# Designing a nanobody against a crocus lectin

The starting design is a nanobody whose three CDR loops and part of its framework rest against the bulb-type lectin domain of mannose-specific lectin 3 from Crocus vernus.

Target: RNVLFSSQVMYDNAQLATRDYSLVMRDDCNLVLTKGSKTNIVWESGTSGRGQHCFMRLGHSGELDITDDRLNTVFVSNTVGQEGDYVLILQINGQAVVYGPAVWST

Starting design: EVQLVESGGGLVQPGGSLTLSCAASGSISNFIFMAWYRQAPGKKRELVAGIFNDGYTYYADSVKGRFTISRDNAKNSVYLQMNSLRAEDTAVYYCAVLLDGPPPEAHWGQGTLVTVSS

Here is the predicted structure of the unmutated complex.
């Protein structure tokens, strides 16, 4: 699965994956994008050790944040858009991209 | 405004059981996480058990197998069943909810005292 919708949460080593890319919310509180192997980090939030039992979510403003188990924010993407529905896609080219807000639906 | 009201605390002997309840009032339709925390005198507040909006549950190692968190979405309530209580479980227990929003908002109850007396 390579898609996370707004309000959805990743925790406890949950991952998005496509091809040999993986985006993992690691239990050390670091959000890590790898290619090929777990040791080939191509991007990370840089928050390893900053909290316990961290979880990442995509908000209805398009912001990604990581929160620890004391409800403190340890990471924000600082990308706030209009209120709406957003999606995080790990694309086949290895980019993780937030798209939105939704502008049309049935 | 969200308000959280804990109940069910009290005095219990070691090995006993208690059920904590937390009723939420106001608008909690978009919660991310609901949880029980505890704080003993002179110690930091710690997460005891939590439940995410998808039903996944978390337990601190010190309470695994003894405590069970559950929720009733129709009543906007979360419960903590505490079994095999020990003196170390003595603390003020707080209900907390993390609501979705830009930014996410944490709301805390006032706490309910649990005393496990030897």
């Amino acid at each position: 699965r390579n898609v996370l919708f707004s309000s959805q949460v990743m925790y406890d080593n949950a991952q998005l994956a496509t091809r040999d890319y993986s985006l993992v919310m690691r239990d050390d509180c670091n959000l890590v994008l790898t290619k090929g192997s777990k040791t080939n980090i191509v991007w990370e939030s840089g928050t390893s050790g900053r909290g316990q039992h961290c979880f990442m979510r995509l908000g209805h403003s398009g912001e990604l944040d990581i929160t620890d188990d004391r409800l403190n924010t340890v990471f924000v993407s600082n990308t706030v858009g209009q209120e709406g529905d957003y999606v995080l896609i790990l694309q086949i080219n290895g980019q993780a991209v937030v798209y939105g807000p939704a502008v049309w639906s049935t | 405004e969200v308000q959280l009201v804990e109940s069910g605390g009290g005095l219990v002997q070691p090995g006993g059981s208690l059920t904590l309840s937390c009723a939420a009032s106001g608008s909690i339709s978009n919660f991310i996480f609901m949880a029980w925390y505890r704080q003993a005198p002179g110690k930091k507040r710690e997460l005891v058990a939590g439940i995410f909006n998808d039903g996944y549950t978390y337990y601190a190692d010190s309470v695994k197998g003894r405590f069970t968190i559950s929720r009733d979405n129709a009543k906007n309530s979360v419960y903590l069943q505490m079994n095999s209580l020990r003196a170390e479980d003595t603390a003020v227990y707080y209900c907390a909810v993390l609501l979705d929003g830009p930014p996410p908002e944490a709301h805390w109850g006032q706490g309910t005292l649990v005393t496990v007396s030897s």

Numbering runs sequentially along each chain, not by an antibody scheme. CDR2 lies over target Y11, CDR1 and CDR3 meet target R57, and several hydrophobic side chains surround target L71. All structures and outcomes here come from comparing computer predictions, not from measurement.

## Design 1: I32W, F52R, Y58T

Problem. Binder I32 (CDR1) touches target R57. In CDR2, F52 covers target V9, Y11 and F55, and Y58 meets target H53. What does replacing them do?

Solution. Predicted binding is far weaker, with no reliable pose to inspect. Arginine may suit the hydrophobic patch poorly, but no mutation is isolated. The start remains the working design.

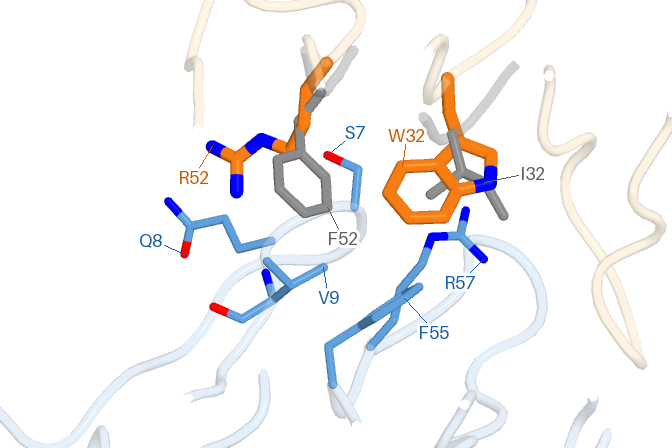
I32W and F52R near target V9, F55 and R57, with the old binder overlaid on the new pose (old side chains gray, new orange, target blue). Throughout, dashed lines are the polar contacts of just the one model drawn; the description keeps to bonds found in a majority of the models.

## Design 2: Y56R

Problem. In CDR2, Y56 leans on target Y11 and hydrogen-bonds to target D12. How does arginine compare?

Solution. It strengthens predicted binding and enters the working design. R56 still contacts target Y11 and now hydrogen-bonds to the target V9 backbone, although binder D54 loses its bond to Y11. Arginine's long, flexible reach may suit this surface.

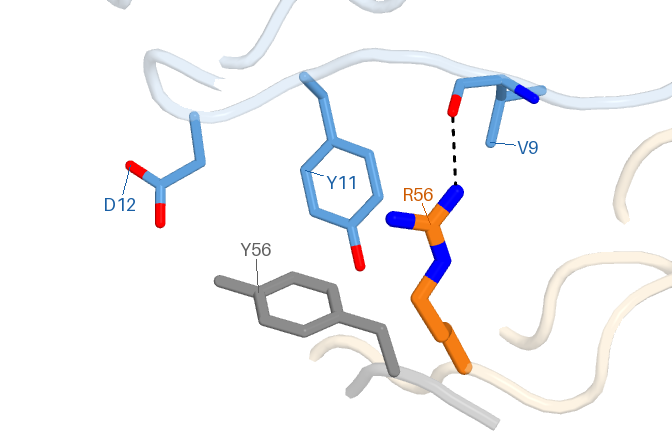
Y56R beside target V9, Y11 and D12.

## Design 3: N30D, N53H, R56Y

Problem. Binder N30 (CDR1) has no stable contact, N53 (CDR2) bonds to the target S7 backbone, and R56 engages target V9 and Y11. What follows from these mutations?

Solution. Predicted binding weakens, so they are dropped. Both backbone bonds disappear, a plausible cause. Binder Y56 only rests on target Y11, and D30 remains unengaged.

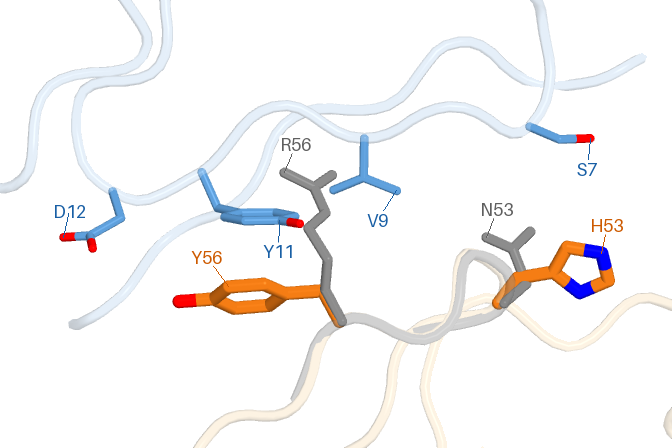
R56Y and N53H with target S7, V9, Y11 and D12.

## Design 4: F52M, D100S, A106Y

Problem. Binder F52 covers target V9, Y11 and F55. In CDR3, D100 salt-bridges target R57 and bonds to target H60, while A106 touches target L71. How does this combination fare?

Solution. Predicted binding is much weaker, and the working design stands. Removing the salt bridge could matter, but the pose is too uncertain to tell.

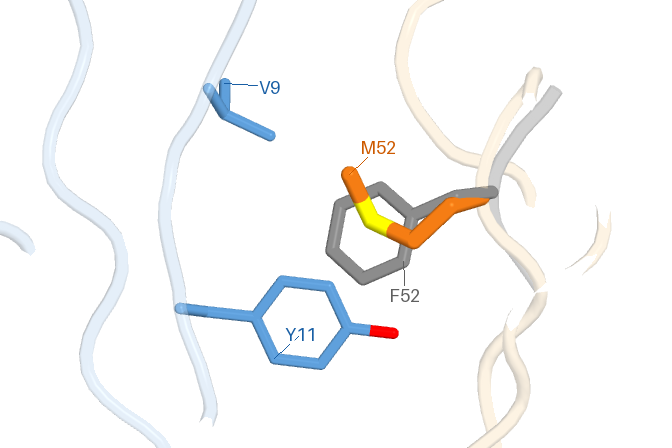
F52M near target V9 and Y11, with the old binder overlaid on the new pose.

## Design 5: Y58Q, P103R

Problem. Binder Y58 sits against target H53, and P103 (CDR3) grazes target E63. Do more polar side chains help?

Solution. Predicted binding is stronger, and both are carried forward. Neither new residue makes more than glancing contact. Elsewhere, binder I32 and F33 reach target F55 and D100 bonds to target S7, while R56 loses its backbone bond. The benefit may be indirect.

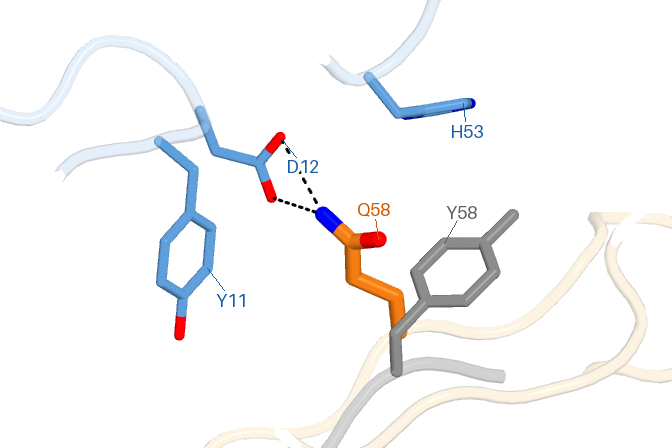
Y58Q near target Y11, D12 and H53.

## Design 6: Q58Y, P102N, R103P

Problem. Binder Q58 and R103, both scarcely in contact, revert. P102 (CDR3), which skims target R57, S61 and E83, becomes asparagine. What is the effect?

Solution. Stronger predicted binding makes this the working design. Y58 regains target H53, P103 has no stable partner, and N102 hydrogen-bonds to target S61. Only P102N separates this from design 2, so it earns the credit, probably by supplying polar groups that proline lacks.

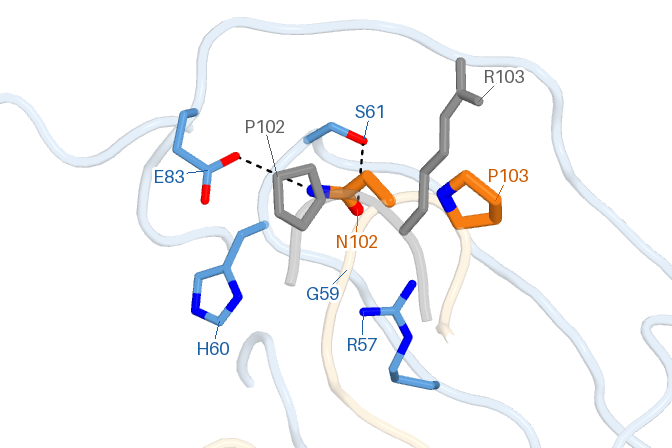
P102N and R103P near target R57, H60 and S61.

## Design 7: M34L, G101T, E105T

Problem. Binder M34 (CDR1) and E105 (CDR3) lack stable contacts, while G101 (CDR3) bonds through its backbone to target R57. Can these side chains matter?

Solution. Together the mutations strengthen predicted binding, and all are kept. Their own contacts are unchanged, but binder N102 trades its earlier bond for bonds to the backbone of target H60 and S61. CDR3 may settle into a better shape.

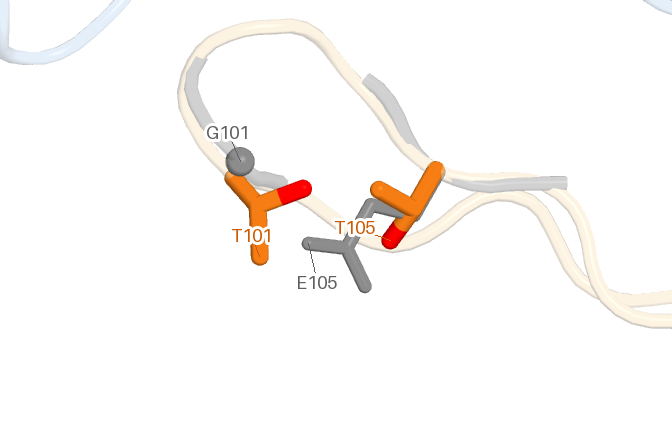
G101T and E105T, with no target residue close enough to draw.

## Design 8: N102H

Problem. Binder N102 nestles against target H60 and S61, bonding to their backbone. What does histidine do here?

Solution. It weakens predicted binding, so N102 stays. H102 touches and bonds to target S61 and E63 but loses the backbone bonds, which appear to be worth more.

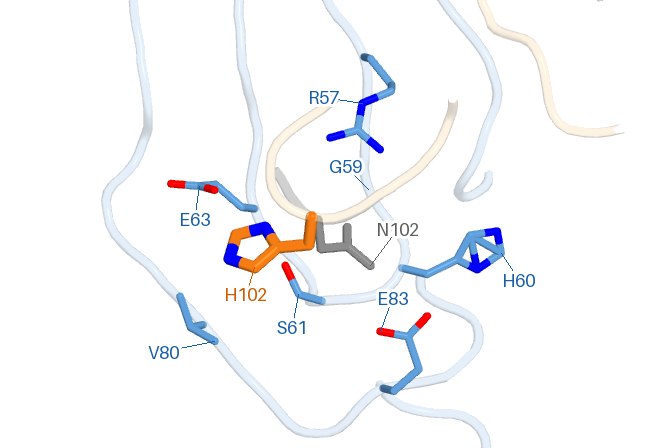
N102H among target H60, S61 and E63.

## Design 9: Y58K, L98M, N102Q

Problem. Binder Y58 meets target H53, L98 (CDR3) touches target F55, T67 and L71, and N102 holds the target backbone. How do more flexible replacements perform?

Solution. Predicted binding comes out weaker, and none is kept. K58 adds a salt bridge to target D12 and a bond to target H53, and M98 retains leucine's partners. Q102 bonds to target S61 but misses the backbone, perhaps because it is too long.

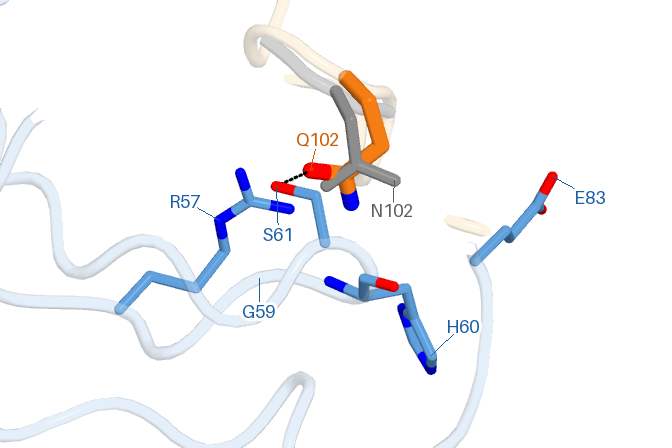
N102Q near target G59, H60 and S61.

## Design 10: F52M, L98I

Problem. Binder F52 now covers target Y11 and F55, and L98 meets target F55, T67 and L71. Are other hydrophobic residues equivalent?

Solution. This design is set aside for weaker predicted binding. Both positions keep their partners, and M52 adds target V9, so the contacts do not explain the result.

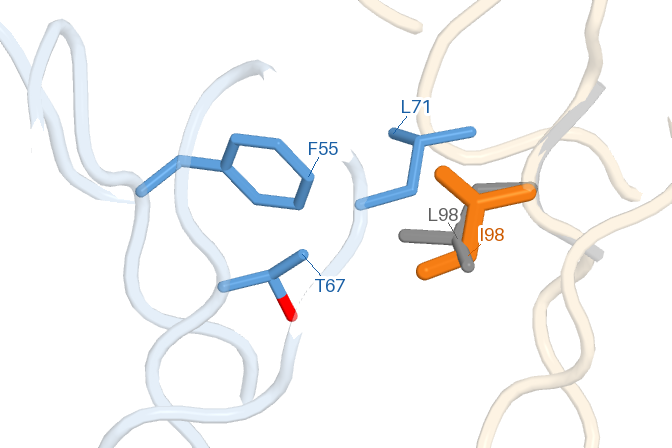
L98I against target F55, T67 and L71.

## Design 11: F52Y, D54H, D100H

Problem. Binder F52 lies on target Y11 and F55, D54 (CDR2) brushes target Y11, and D100 engages target S7 and R57. What happens when all three change?

Solution. Predicted binding weakens sharply, and the mutations are discarded. Y52 keeps its partners, and H54 has none. H100 touches target R57 and bonds to the target S7 backbone, but the salt bridge is gone, a likely contributor. Binder N53 also loses its backbone bond.

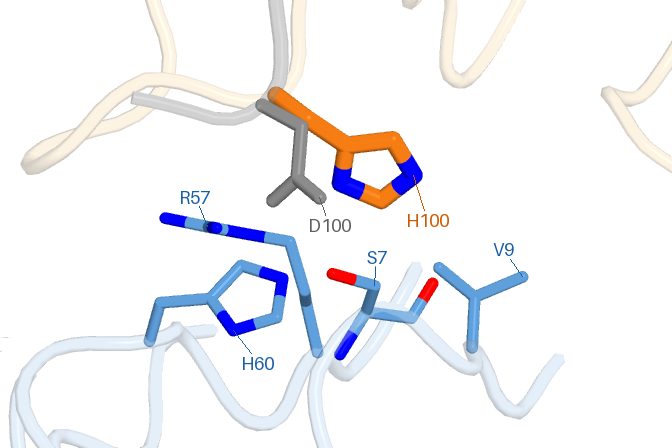
D100H near target S7, R57 and H60.

## Design 12: F33L

Problem. In CDR1, F33 only grazes target F55 and L71. Does leucine make a difference?

Solution. Predicted binding is weaker, so F33 remains. L33 grazes the same residues, but binder L98 loses target T67, A106 loses target L71, and N102 loses its bond to the target S61 backbone. The ring may support CDR3.

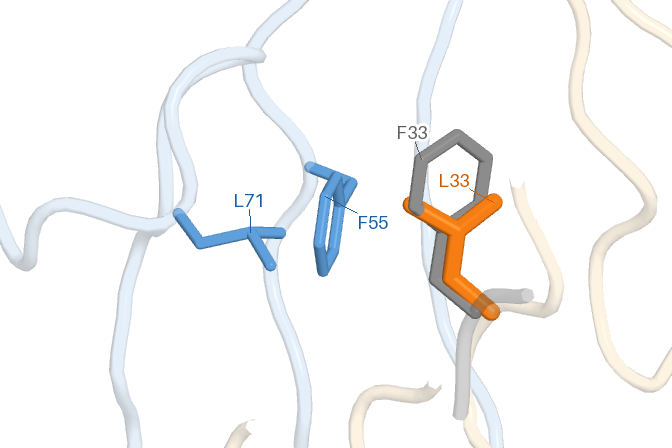
F33L beside target F55 and L71.

## Design 13: N53F, Y58S

Problem. Binder N53 bonds to the target S7 backbone, and Y58 rests on target H53. What comes of enlarging one and shrinking the other?

Solution. The result is far weaker predicted binding, leaving the working design unchanged. Neither new residue holds a stable contact, and new bonds from binder R56 and D100 apparently cannot compensate.

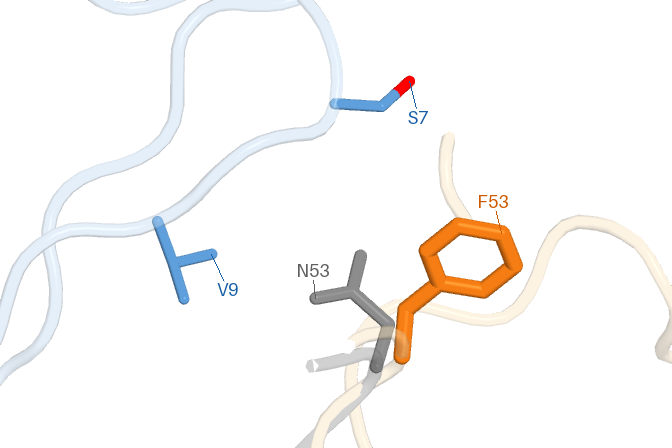
N53F near target S7 and V9.

## Design 14: T101S, N102P

Problem. The backbone of binder T101 bonds to target R57, and N102 bonds to target H60 and S61. How do serine and proline compare?

Solution. Predicted binding becomes much weaker, and neither is retained. S101 merely skims target R57, and P102 target S61. Proline cannot donate hydrogen bonds, which probably explains part of the loss.

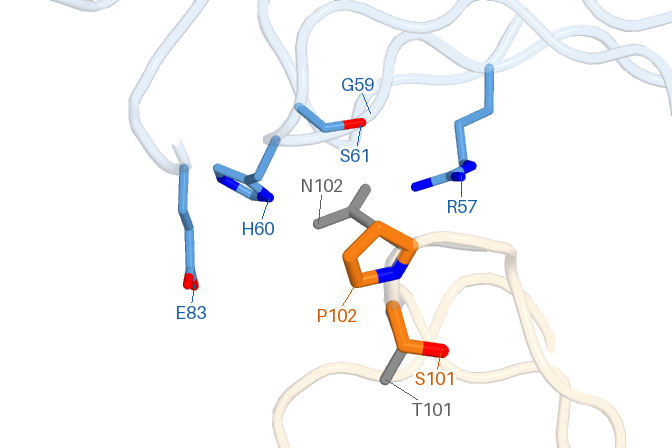
N102P and T101S near target R57, H60 and S61.

## Design 15: R56M, N102T

Problem. Binder R56 lies along target Y11, and N102 holds the backbone of target H60 and S61. What do these substitutions bring?

Solution. They give weaker predicted binding and are dropped. M56 keeps target Y11, but T102 only rests against target S61. Lost backbone bonds are again a likely cause.

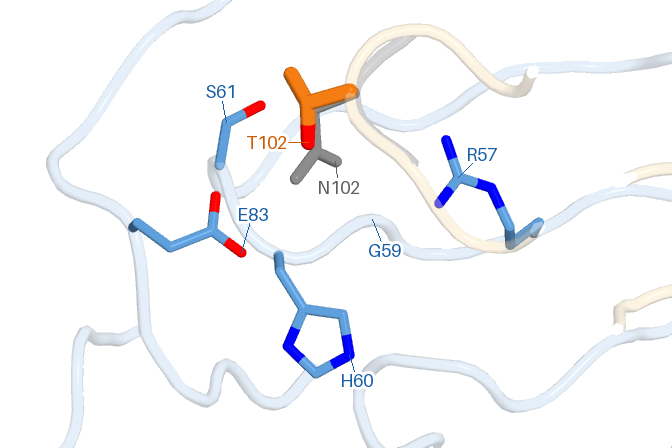
N102T near target H60 and S61.

## Design 16: I32E, Y58S, P104E

Problem. Binder I32 touches target F55 and R57, Y58 meets target H53, and P104 (CDR3) contacts target R57 and D65. How do glutamates near that arginine fare alongside Y58S?

Solution. Predicted binding is far weaker, so the working design stands. No dependable pose emerges. Charges near target F55 and D65 may be unfavorable, but Y58S could also contribute.

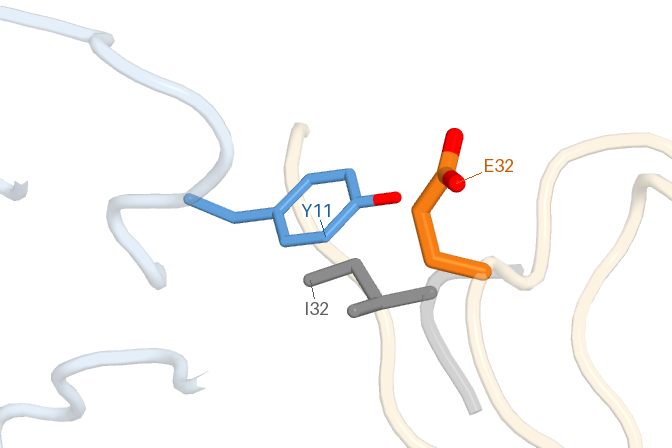
I32E with target Y11, the old binder overlaid on the new pose.

## The final design

Design 7 is the best overall. It carries M34L, Y56R, G101T, P102N and E105T, and its predicted binding is far stronger than the start's, with a confidently modelled interface.

Final design: EVQLVESGGGLVQPGGSLTLSCAASGSISNFIFLAWYRQAPGKKRELVAGIFNDGRTYYADSVKGRFTISRDNAKNSVYLQMNSLRAEDTAVYYCAVLLDTNPPTAHWGQGTLVTVSS

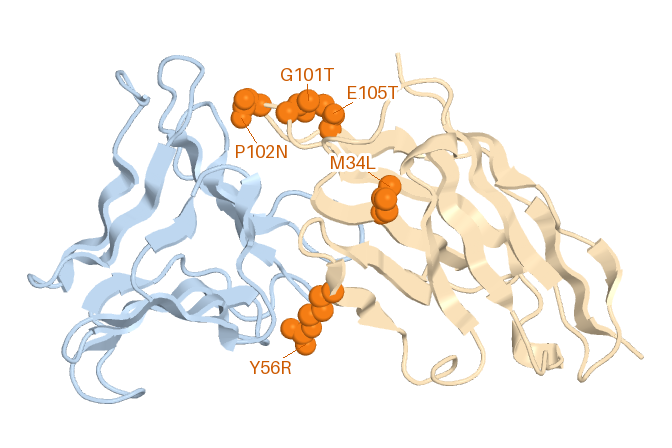
The final complex, with the target pale blue, the binder pale orange and side chains that differ from the start as orange spheres.

## What this target wants

The predictions favor asparagine at binder position 102, reaching the backbone of target H60 and S61, and arginine over tyrosine at 56, beside target Y11. Combined mutations suggest keeping aspartate at 100 for target R57 and asparagine at 53 for the target S7 backbone. Binder L34, T101 and T105 are favored as a group.

Around these polar contacts, the models favor hydrophobic packing: binder I32, F52 and L98 on target F55, L98, A106 and W108 on target L71, and P104 on target R57. Binder Y58 offers a ring to target H53, and F33 is preferred to leucine despite its light contact.

The predictions argue against trading away the backbone bonds at 102, removing the acid at 100, or putting charges at 32, 52 and 104, though the last two warnings rest only on combined mutations.